Nanobody variants against a Cyanophyceae response regulator

The target is a response regulator from Cyanophyceae, possibly a single domain of it: MNEICVHPDQCLAGIQVLLVEDEVDVAFLLQFILKNAGAEVVWVRSVSKAFEQLQYSQPDILVCDVKLPDQNGDRLIQQIRQLEMGTSLHLPAIALSSYTREISAEKMIKAGFERFLPKDFDAEQLISSVLALI

Starting nanobody, numbered sequentially rather than by an antibody scheme: EVQLVESGGGLVQPGGSLTLSCAASGFTFSSYIMAWYRQAPGKKRELVAGITTFSVTKYMDSVKGRFTISRDNAKNSVYLQMNSLRAEDTAVYYCARIPDDEEGGLGEADSWGQGTLVTVSS

Predicted complex (target, then binder):
Amino acid sequence: MNEICVHPDQCLAGIQVLLVEDEVDVAFLLQFILKNAGAEVVWVRSVSKAFEQLQYSQPDILVCDVKLPDQNGDRLIQQIRQLEMGTSLHLPAIALSSYTREISAEKMIKAGFERFLPKDFDAEQLISSVLALI
Amino acid sequence: EVQLVESGGGLVQPGGSLTLSCAASGFTFSSYIMAWYRQAPGKKRELVAGITTFSVTKYMDSVKGRFTISRDNAKNSVYLQMNSLRAEDTAVYYCARIPDDEEGGLGEADSWGQGTLVTVSS
């Protein structure tokens, strides 16, 4: 039996996503998908800006490109997991991959991401992954 | 100064079609993501369709298959072809420019037109 969201524009209502993505066109397309489903999206372009943003807000989920201009996404998630040690806090996290070389799902999961998705702009795949983790 | 001027709105019957146009000036048009938003009475402004600098497009679910966004960089213009119009498409439609930096609102529009009213009524 297939479940569908009764209100497609509300599947992510009340959810705040921190999106870490360097490429403006990609970030816009991902934000379009997430906002169309009802999410609030905060977008930053680098690891350093992601940490700055985390000082000001409590997102429900992180969606992060594995390649970023200042550091890779595995470094970001490793630092977040270290800060969570000894606390009850946990930020669910999805890694995004482009069609560039050799970023393995295993490496990103080991670093601390829960999911590893392609940047193919499949709205159903992205939305369902977010729903599974929040 | 950034200017966005919408045109093409009007009254149309359900099932009808309209083409909205947006003429842009005051910036390097081809370097910006462009979008159409709409605001129905009593509702929040919502993103309807977007088109990237490389002409990749996205649509809200309720208009997919009926609306087509396009751009003509030589004419500094963006268009919204609206087919199979329904009463729920009634709204003021806004052309918008999406900033290309983080400090410009994180993928939200930084410039808007004055809007063009589309009314779909029997």

All structures and outcomes here are computed predictions, and none has been tested experimentally.

1. Phe54→Gly, in the binder's CDR2, ranks lower than the starting design, which remains the reference. The mutation removes an aromatic ring and frees the backbone. Neither design is placed reliably on the target, so no particular contact explains the drop.

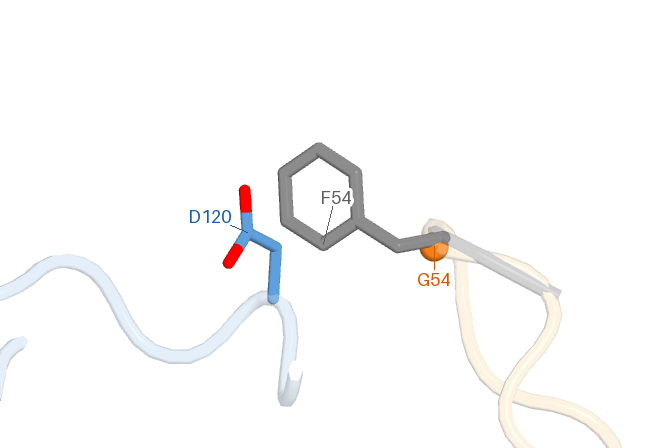
Phe54→Gly near target Asp120, with the old binder laid onto the new pose, the old side chain in gray, the new residue in orange and target residues in blue. Dashes in these pictures mark polar contacts in a single prediction; the text goes by what most predictions agree on, which may be fewer bonds.

2. Lys58→Val, also in CDR2, is predicted to be damaging and is not kept. A long, positively charged side chain gives way to a short, branched hydrophobic one, but the binding position is uncertain with either.

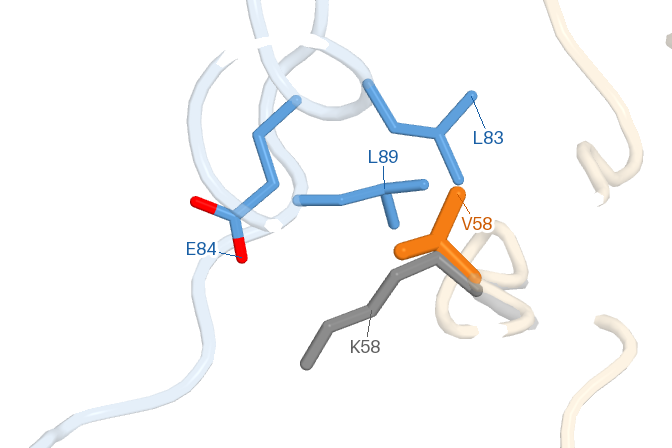
Lys58→Val with target Leu83, Glu84 and Leu89, the old binder laid onto the new pose.

3. With Ile33→Leu + Ala35→Gly + Lys58→Asp, predicted binding is weaker and the reference stands. The candidate reshapes one CDR1 side chain, removes a methyl group from another and reverses a CDR2 charge. No dependable complex emerges, and the three effects cannot be separated.

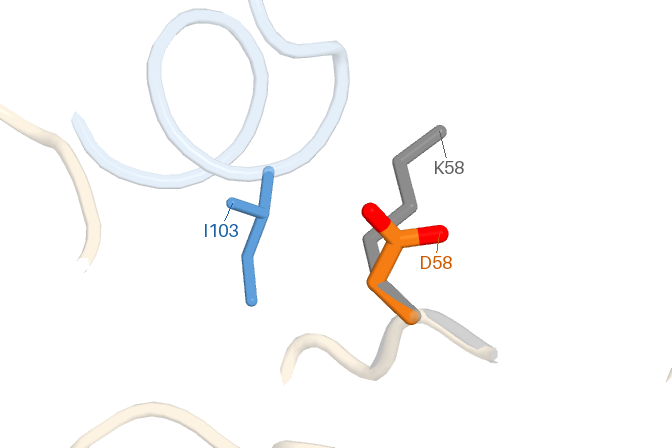
Lys58→Asp beside target Ile103, the old binder laid onto the new pose.

4. Tyr59→Ile ranks lower and is dropped. This CDR2 position loses its ring and hydroxyl group, but with the binder's placement unresolved, contacts offer no explanation.

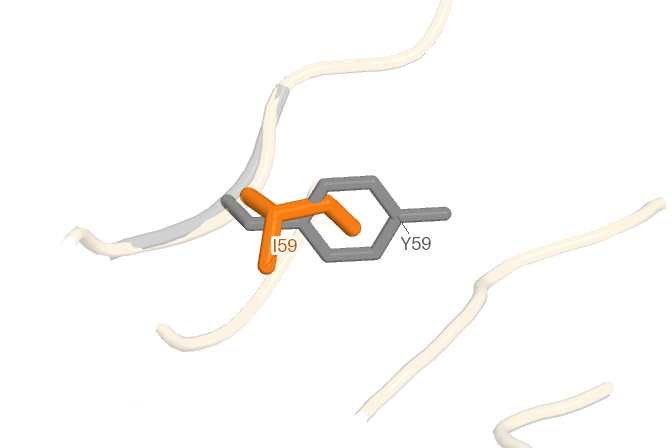
Tyr59→Ile, the old binder laid onto the new pose, with no target residue close enough to draw.

5. Leu106→Tyr, in CDR3, makes predicted affinity fall, so leucine stays. Tyrosine is larger and more polar, though the model is too unsure of either complex to show whether size or polarity matters.

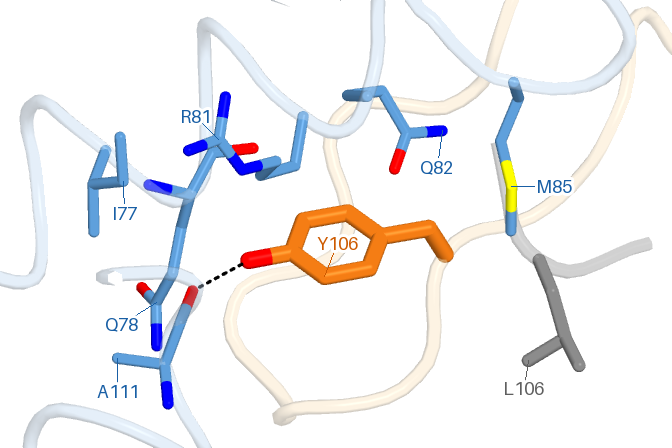
Leu106→Tyr among target Ile77, Gln78, Arg81, Gln82 and Met85, the old binder laid onto the new pose.

6. Phe54→Gly + Glu102→Ser + Leu106→Pro is predicted to be damaging and is set aside. Glycine loosens CDR2, while CDR3 loses a negative charge and acquires a backbone constraint. The binding mode is still undefined, and no single mutation can be blamed.

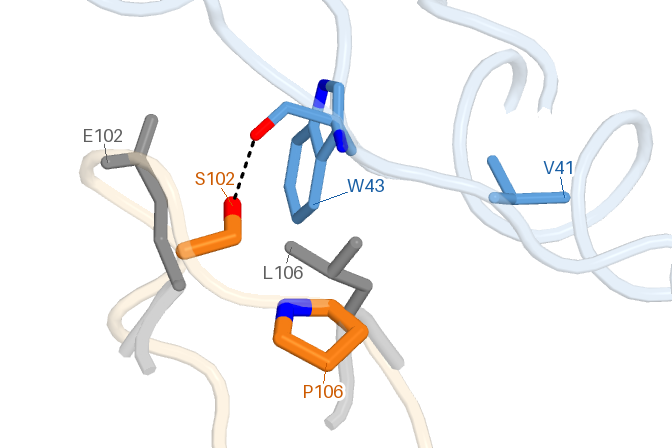
Leu106→Pro and Glu102→Ser with target Val41 and Trp43, the old binder laid onto the new pose.

7. Leu106→Val ranks lower, leaving the starting design as the reference. Valine is hydrophobic too, but shorter and branched nearer the backbone. Shape may therefore matter here, although there are no trustworthy contacts to compare.

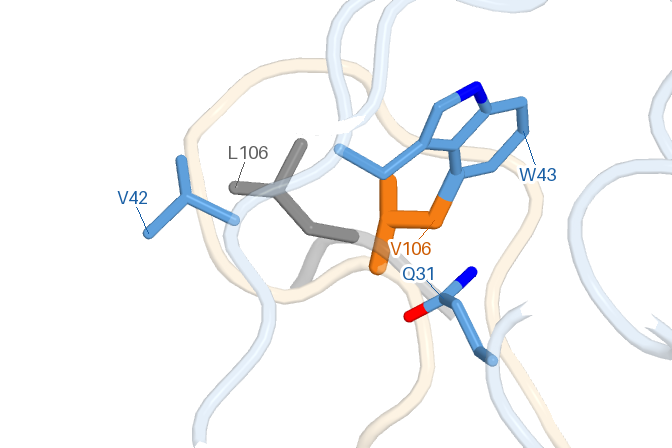
Leu106→Val with target Gln31, Val42 and Trp43.

8. With Val56→Ser + Lys58→Val + Gly105→Val, the modelled interface improves, and this candidate becomes the reference. The binder now has a credible position on the target. In CDR2, Val58 rests against target Phe28 and Phe32, two rings a helical turn apart, while Ser56 grazes target Leu29. In CDR3, Val105 only brushes target Gln31, Lys35 and Val41. An aromatic patch plausibly suits valine better than charged lysine. Yet Lys58→Val alone ranks lower in candidate 2, so any benefit from it seems to depend on one or both accompanying mutations.

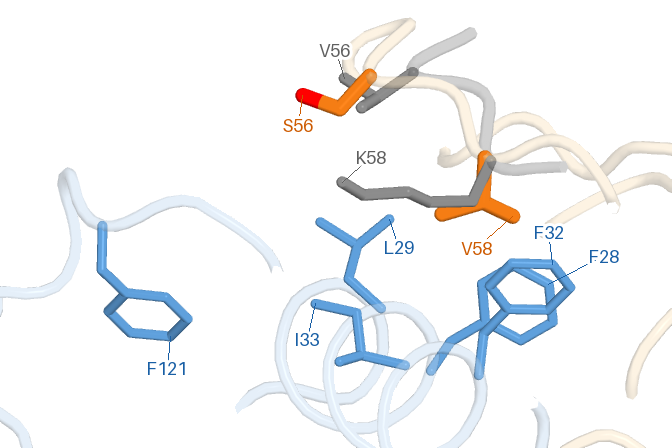
Lys58→Val and Val56→Ser with target Phe28, Leu29, Phe32, Ile33 and Phe121.

9. Phe54→Gly, applied to the new reference, ranks far lower and is not kept. Binder Phe54 lies against target Asp25, and with glycine the binder no longer has a well-defined position. The ring's contact, or a less flexible backbone, may be steadying CDR2 in this particular sequence.

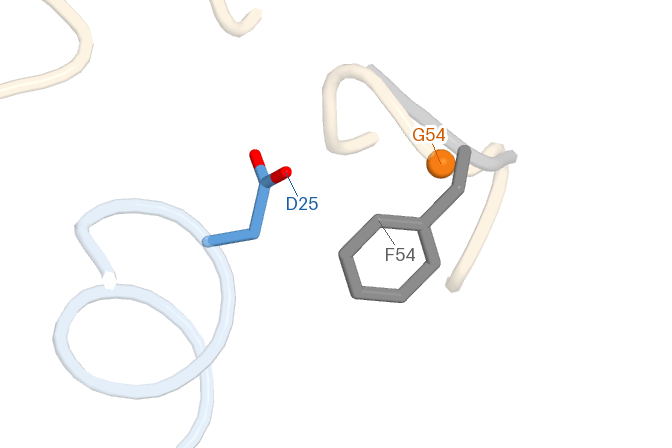
Phe54→Gly beside target Asp25, the variant laid onto the earlier design's pose.

10. Ile33→Phe + Val58→Ile + Leu106→Met makes predicted binding much weaker, and the reference is retained. In the reference, binder Ile33 meets target Val24 and Phe28, and binder Val58 meets target Phe28 and Phe32. Binder Leu106 nestles among target Ala27, Phe28, Gln31 and Trp43, with its backbone hydrogen bonded to target Gln31 and Lys35. The candidate cannot be placed reliably. All three replacements are hydrophobic, which suggests that the surface around target Phe28 also demands the right size and shape, though the responsible mutation is unknown.

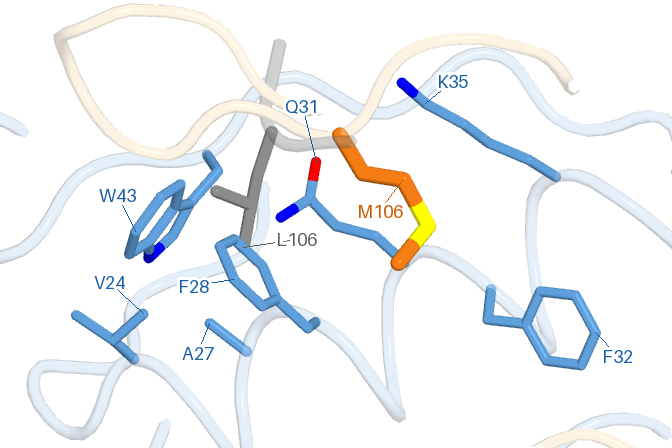
Leu106→Met with target Val24, Ala27, Phe28, Gln31, Phe32, Lys35 and Trp43.

11. Ile33→Trp + Thr52→His + Ser56→Trp is predicted to be severely damaging and is discarded. Beforehand, binder Ile33 covers target Val24 and Phe28, Thr52 sits against target Asp25 and Leu29, and Ser56 just reaches that same leucine. Afterwards there is no convincing complex. Three bulky rings probably crowd the place where CDR1 and CDR2 meet the target helix.

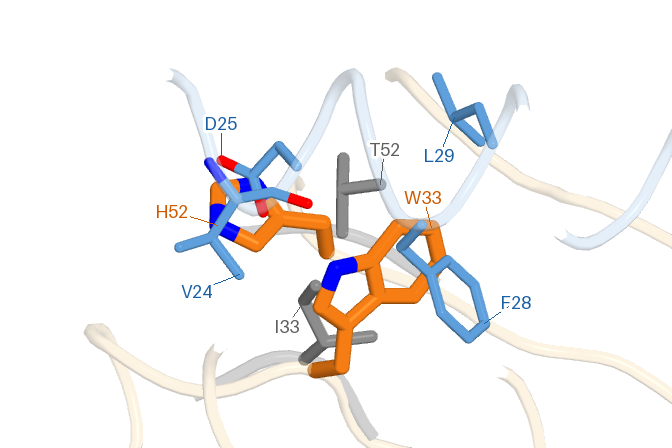
Ile33→Trp and Thr52→His with target Val24, Asp25, Phe28 and Leu29, the variant laid onto the earlier design's pose.

12. With Ile33→Val + Tyr59→Asn + Glu102→Asp, predicted affinity falls and the reference is unchanged. Every mutated side chain shrinks, and the binder's placement becomes uncertain. Binder Tyr59 and Glu102 make only glancing contact with target Phe32 and Trp43, respectively, whereas Ile33 fits against target Val24 and Phe28. Thinner packing at position 33 is a possible cause, but this candidate does not isolate it.

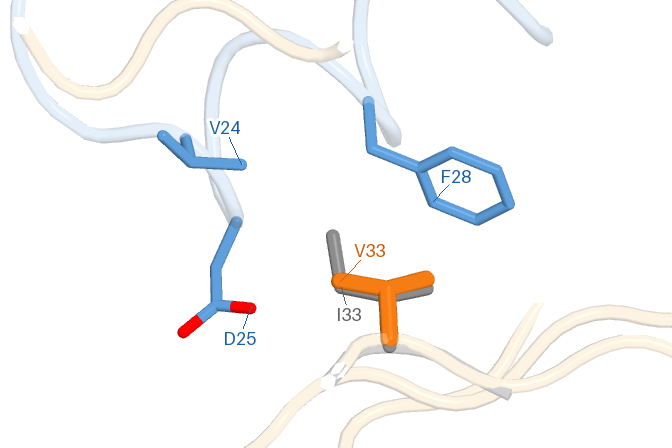
Ile33→Val with target Val24, Asp25 and Phe28, the variant laid onto the earlier design's pose.

13. Pro99→Ser, in CDR3, ranks far higher and becomes the reference. The residue's own contacts do not explain this: proline skims target Val24, and serine has no consistent target partner. Instead, the binder shifts. Its Glu102 gains a hydrogen bond to the backbone of target Arg45 and a contact with target Lys49, and its Glu103 forms a salt bridge with that lysine. Binder Leu106 gives up target Phe28 and its backbone hydrogen bonds to target Gln31 and Lys35. Removing proline's rigid ring probably lets the acidic loop settle against the target's basic residues.

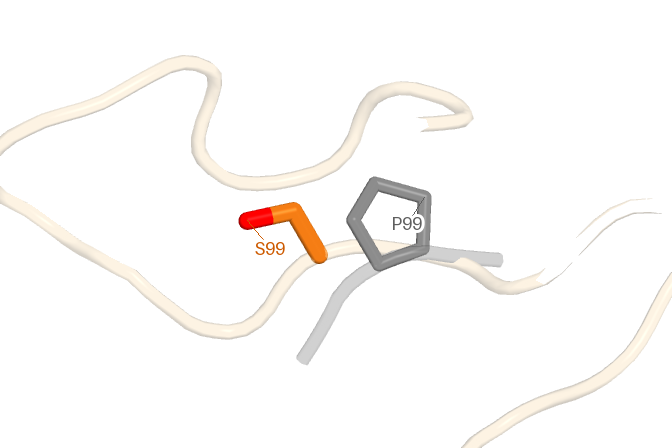
Pro99→Ser, with no target residue close enough to draw.

14. Val105→Gly is predicted to be tolerated, ranking about level with the reference, which keeps its valine. Neither residue holds a lasting contact with the target. This reverses one mutation from candidate 8 and suggests that the side chain is dispensable in the shifted pose, whatever its earlier role.

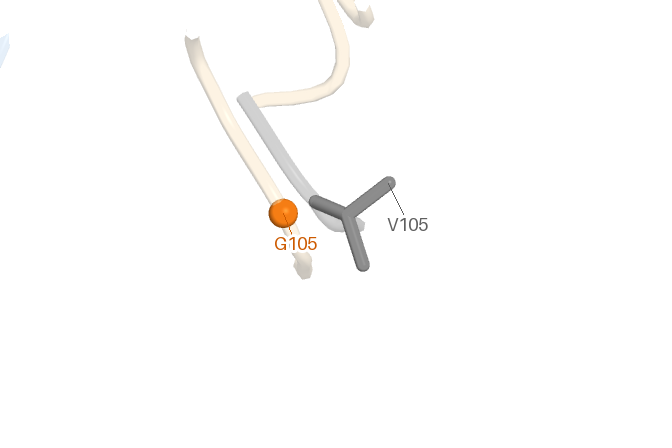
Val105→Gly, with no target residue close enough to draw.

15. With Leu106→Val, the modelled interface deteriorates, so leucine is retained. Leucine spans target Trp43 and Arg45, while valine reaches only the tryptophan. Binder Glu102 also loses its hydrogen bond to the target Arg45 backbone and its contact with target Lys49, and binder Glu103 loses its salt bridge. Leucine's extra reach seems to brace the loop, supporting polar contacts several residues away.

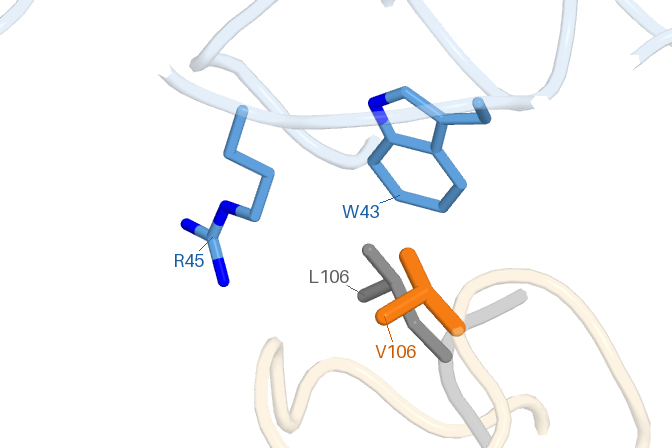
Leu106→Val with target Trp43 and Arg45.

16. Thr53→Asn + Val58→Phe + Glu102→Gln sends predicted affinity sharply down and is not carried forward. In the reference, binder Thr53 lies against target Asp25 and hydrogen bonds to it through both backbone and side chain. Binder Val58 touches target Phe28 and Phe32, and Glu102 engages target Arg45 and Lys49. The candidate has no dependable binding position. Altered hydrogen bond geometry, crowding at the aromatic patch and the loss of a complementary charge could each contribute.

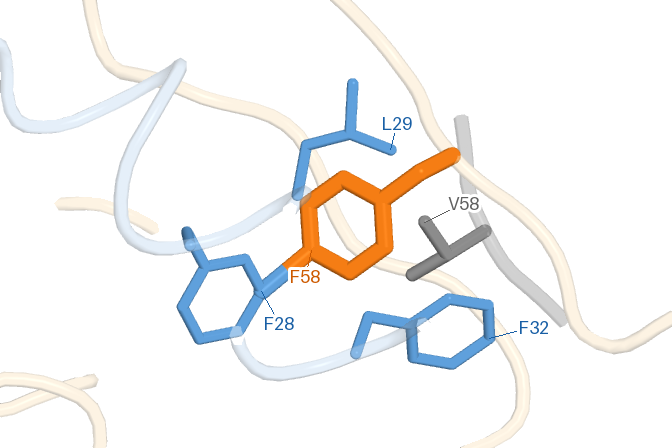
Val58→Phe with target Phe28, Leu29 and Phe32.

17. Phe54→Gly + Thr57→Pro + Asp100→Ser is predicted to be advantageous and becomes the reference. Binder Gly54 replaces the ring's packing against target Asp25 with a backbone hydrogen bond to it. Position 57 has no steady target partner as either threonine or proline. In CDR3, Ser100 keeps the aspartate's contact with target Val24 and its backbone hydrogen bond to target Arg45. Elsewhere, binder Leu106 adds a contact with target Val44 and Glu108 gains a salt bridge with target Lys35, while Glu103 loses its bridge to target Lys49. Because Phe54→Gly alone ranks lower in candidates 1 and 9, its effect may depend on context. Pro57 might offset glycine's flexibility, or the shifted pose might accommodate it, but none of the three mutations can be credited individually.

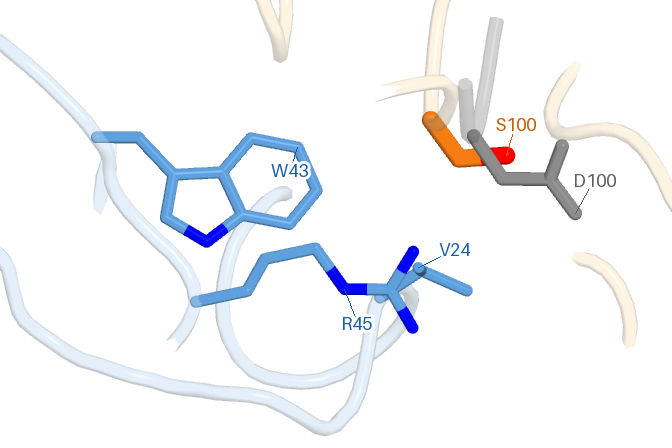
Asp100→Ser with target Val24, Trp43 and Arg45.

Candidate 17 is the best design overall. It ranks far higher than the start, with moderate confidence in its predicted interface, and carries Phe54→Gly + Val56→Ser + Thr57→Pro + Lys58→Val + Pro99→Ser + Asp100→Ser + Gly105→Val.

Final sequence: EVQLVESGGGLVQPGGSLTLSCAASGFTFSSYIMAWYRQAPGKKRELVAGITTGSSPVYMDSVKGRFTISRDNAKNSVYLQMNSLRAEDTAVYYCARISSDEEGVLGEADSWGQGTLVTVSS

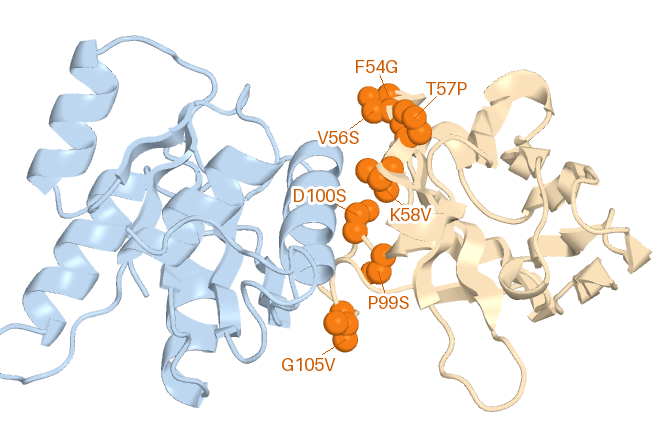
The whole final complex, with the target in pale blue, the binder in pale orange and side chains that differ from the start as orange spheres.

The predictions favor a binder that covers the hydrophobic face of the target helix, at Val24, Phe28, Leu29 and Phe32, with modestly sized side chains. Binder Ile33, Val58, Ile98 and framework Leu47 supply aliphatic packing, assisted by Thr52. Target Asp25 is best met by hydrogen bond donors in CDR2: the hydroxyl and backbone of Thr53 and, in the final sequence, the backbone of Gly54.

In CDR3, the models prefer serine to proline at position 99, and leucine at 106 to reach across target Trp43, Val44 and Arg45. Binder position 100 contributes packing against target Val24 and a backbone hydrogen bond to target Arg45. Acidic side chains suit the target's basic residues, with binder Glu102 against target Arg45 and Lys49, and binder Glu108 paired with target Lys35. Position 105 accepts either valine or glycine.

The predictions argue against shortening binder Leu106 and against introducing Gly54 alone, at least in the Pro99 designs where that is tested. They also disfavor aromatic bulk at binder positions 33, 52, 56 and 58, and replacement of Thr53 or Glu102, although that evidence comes entirely from combined mutations.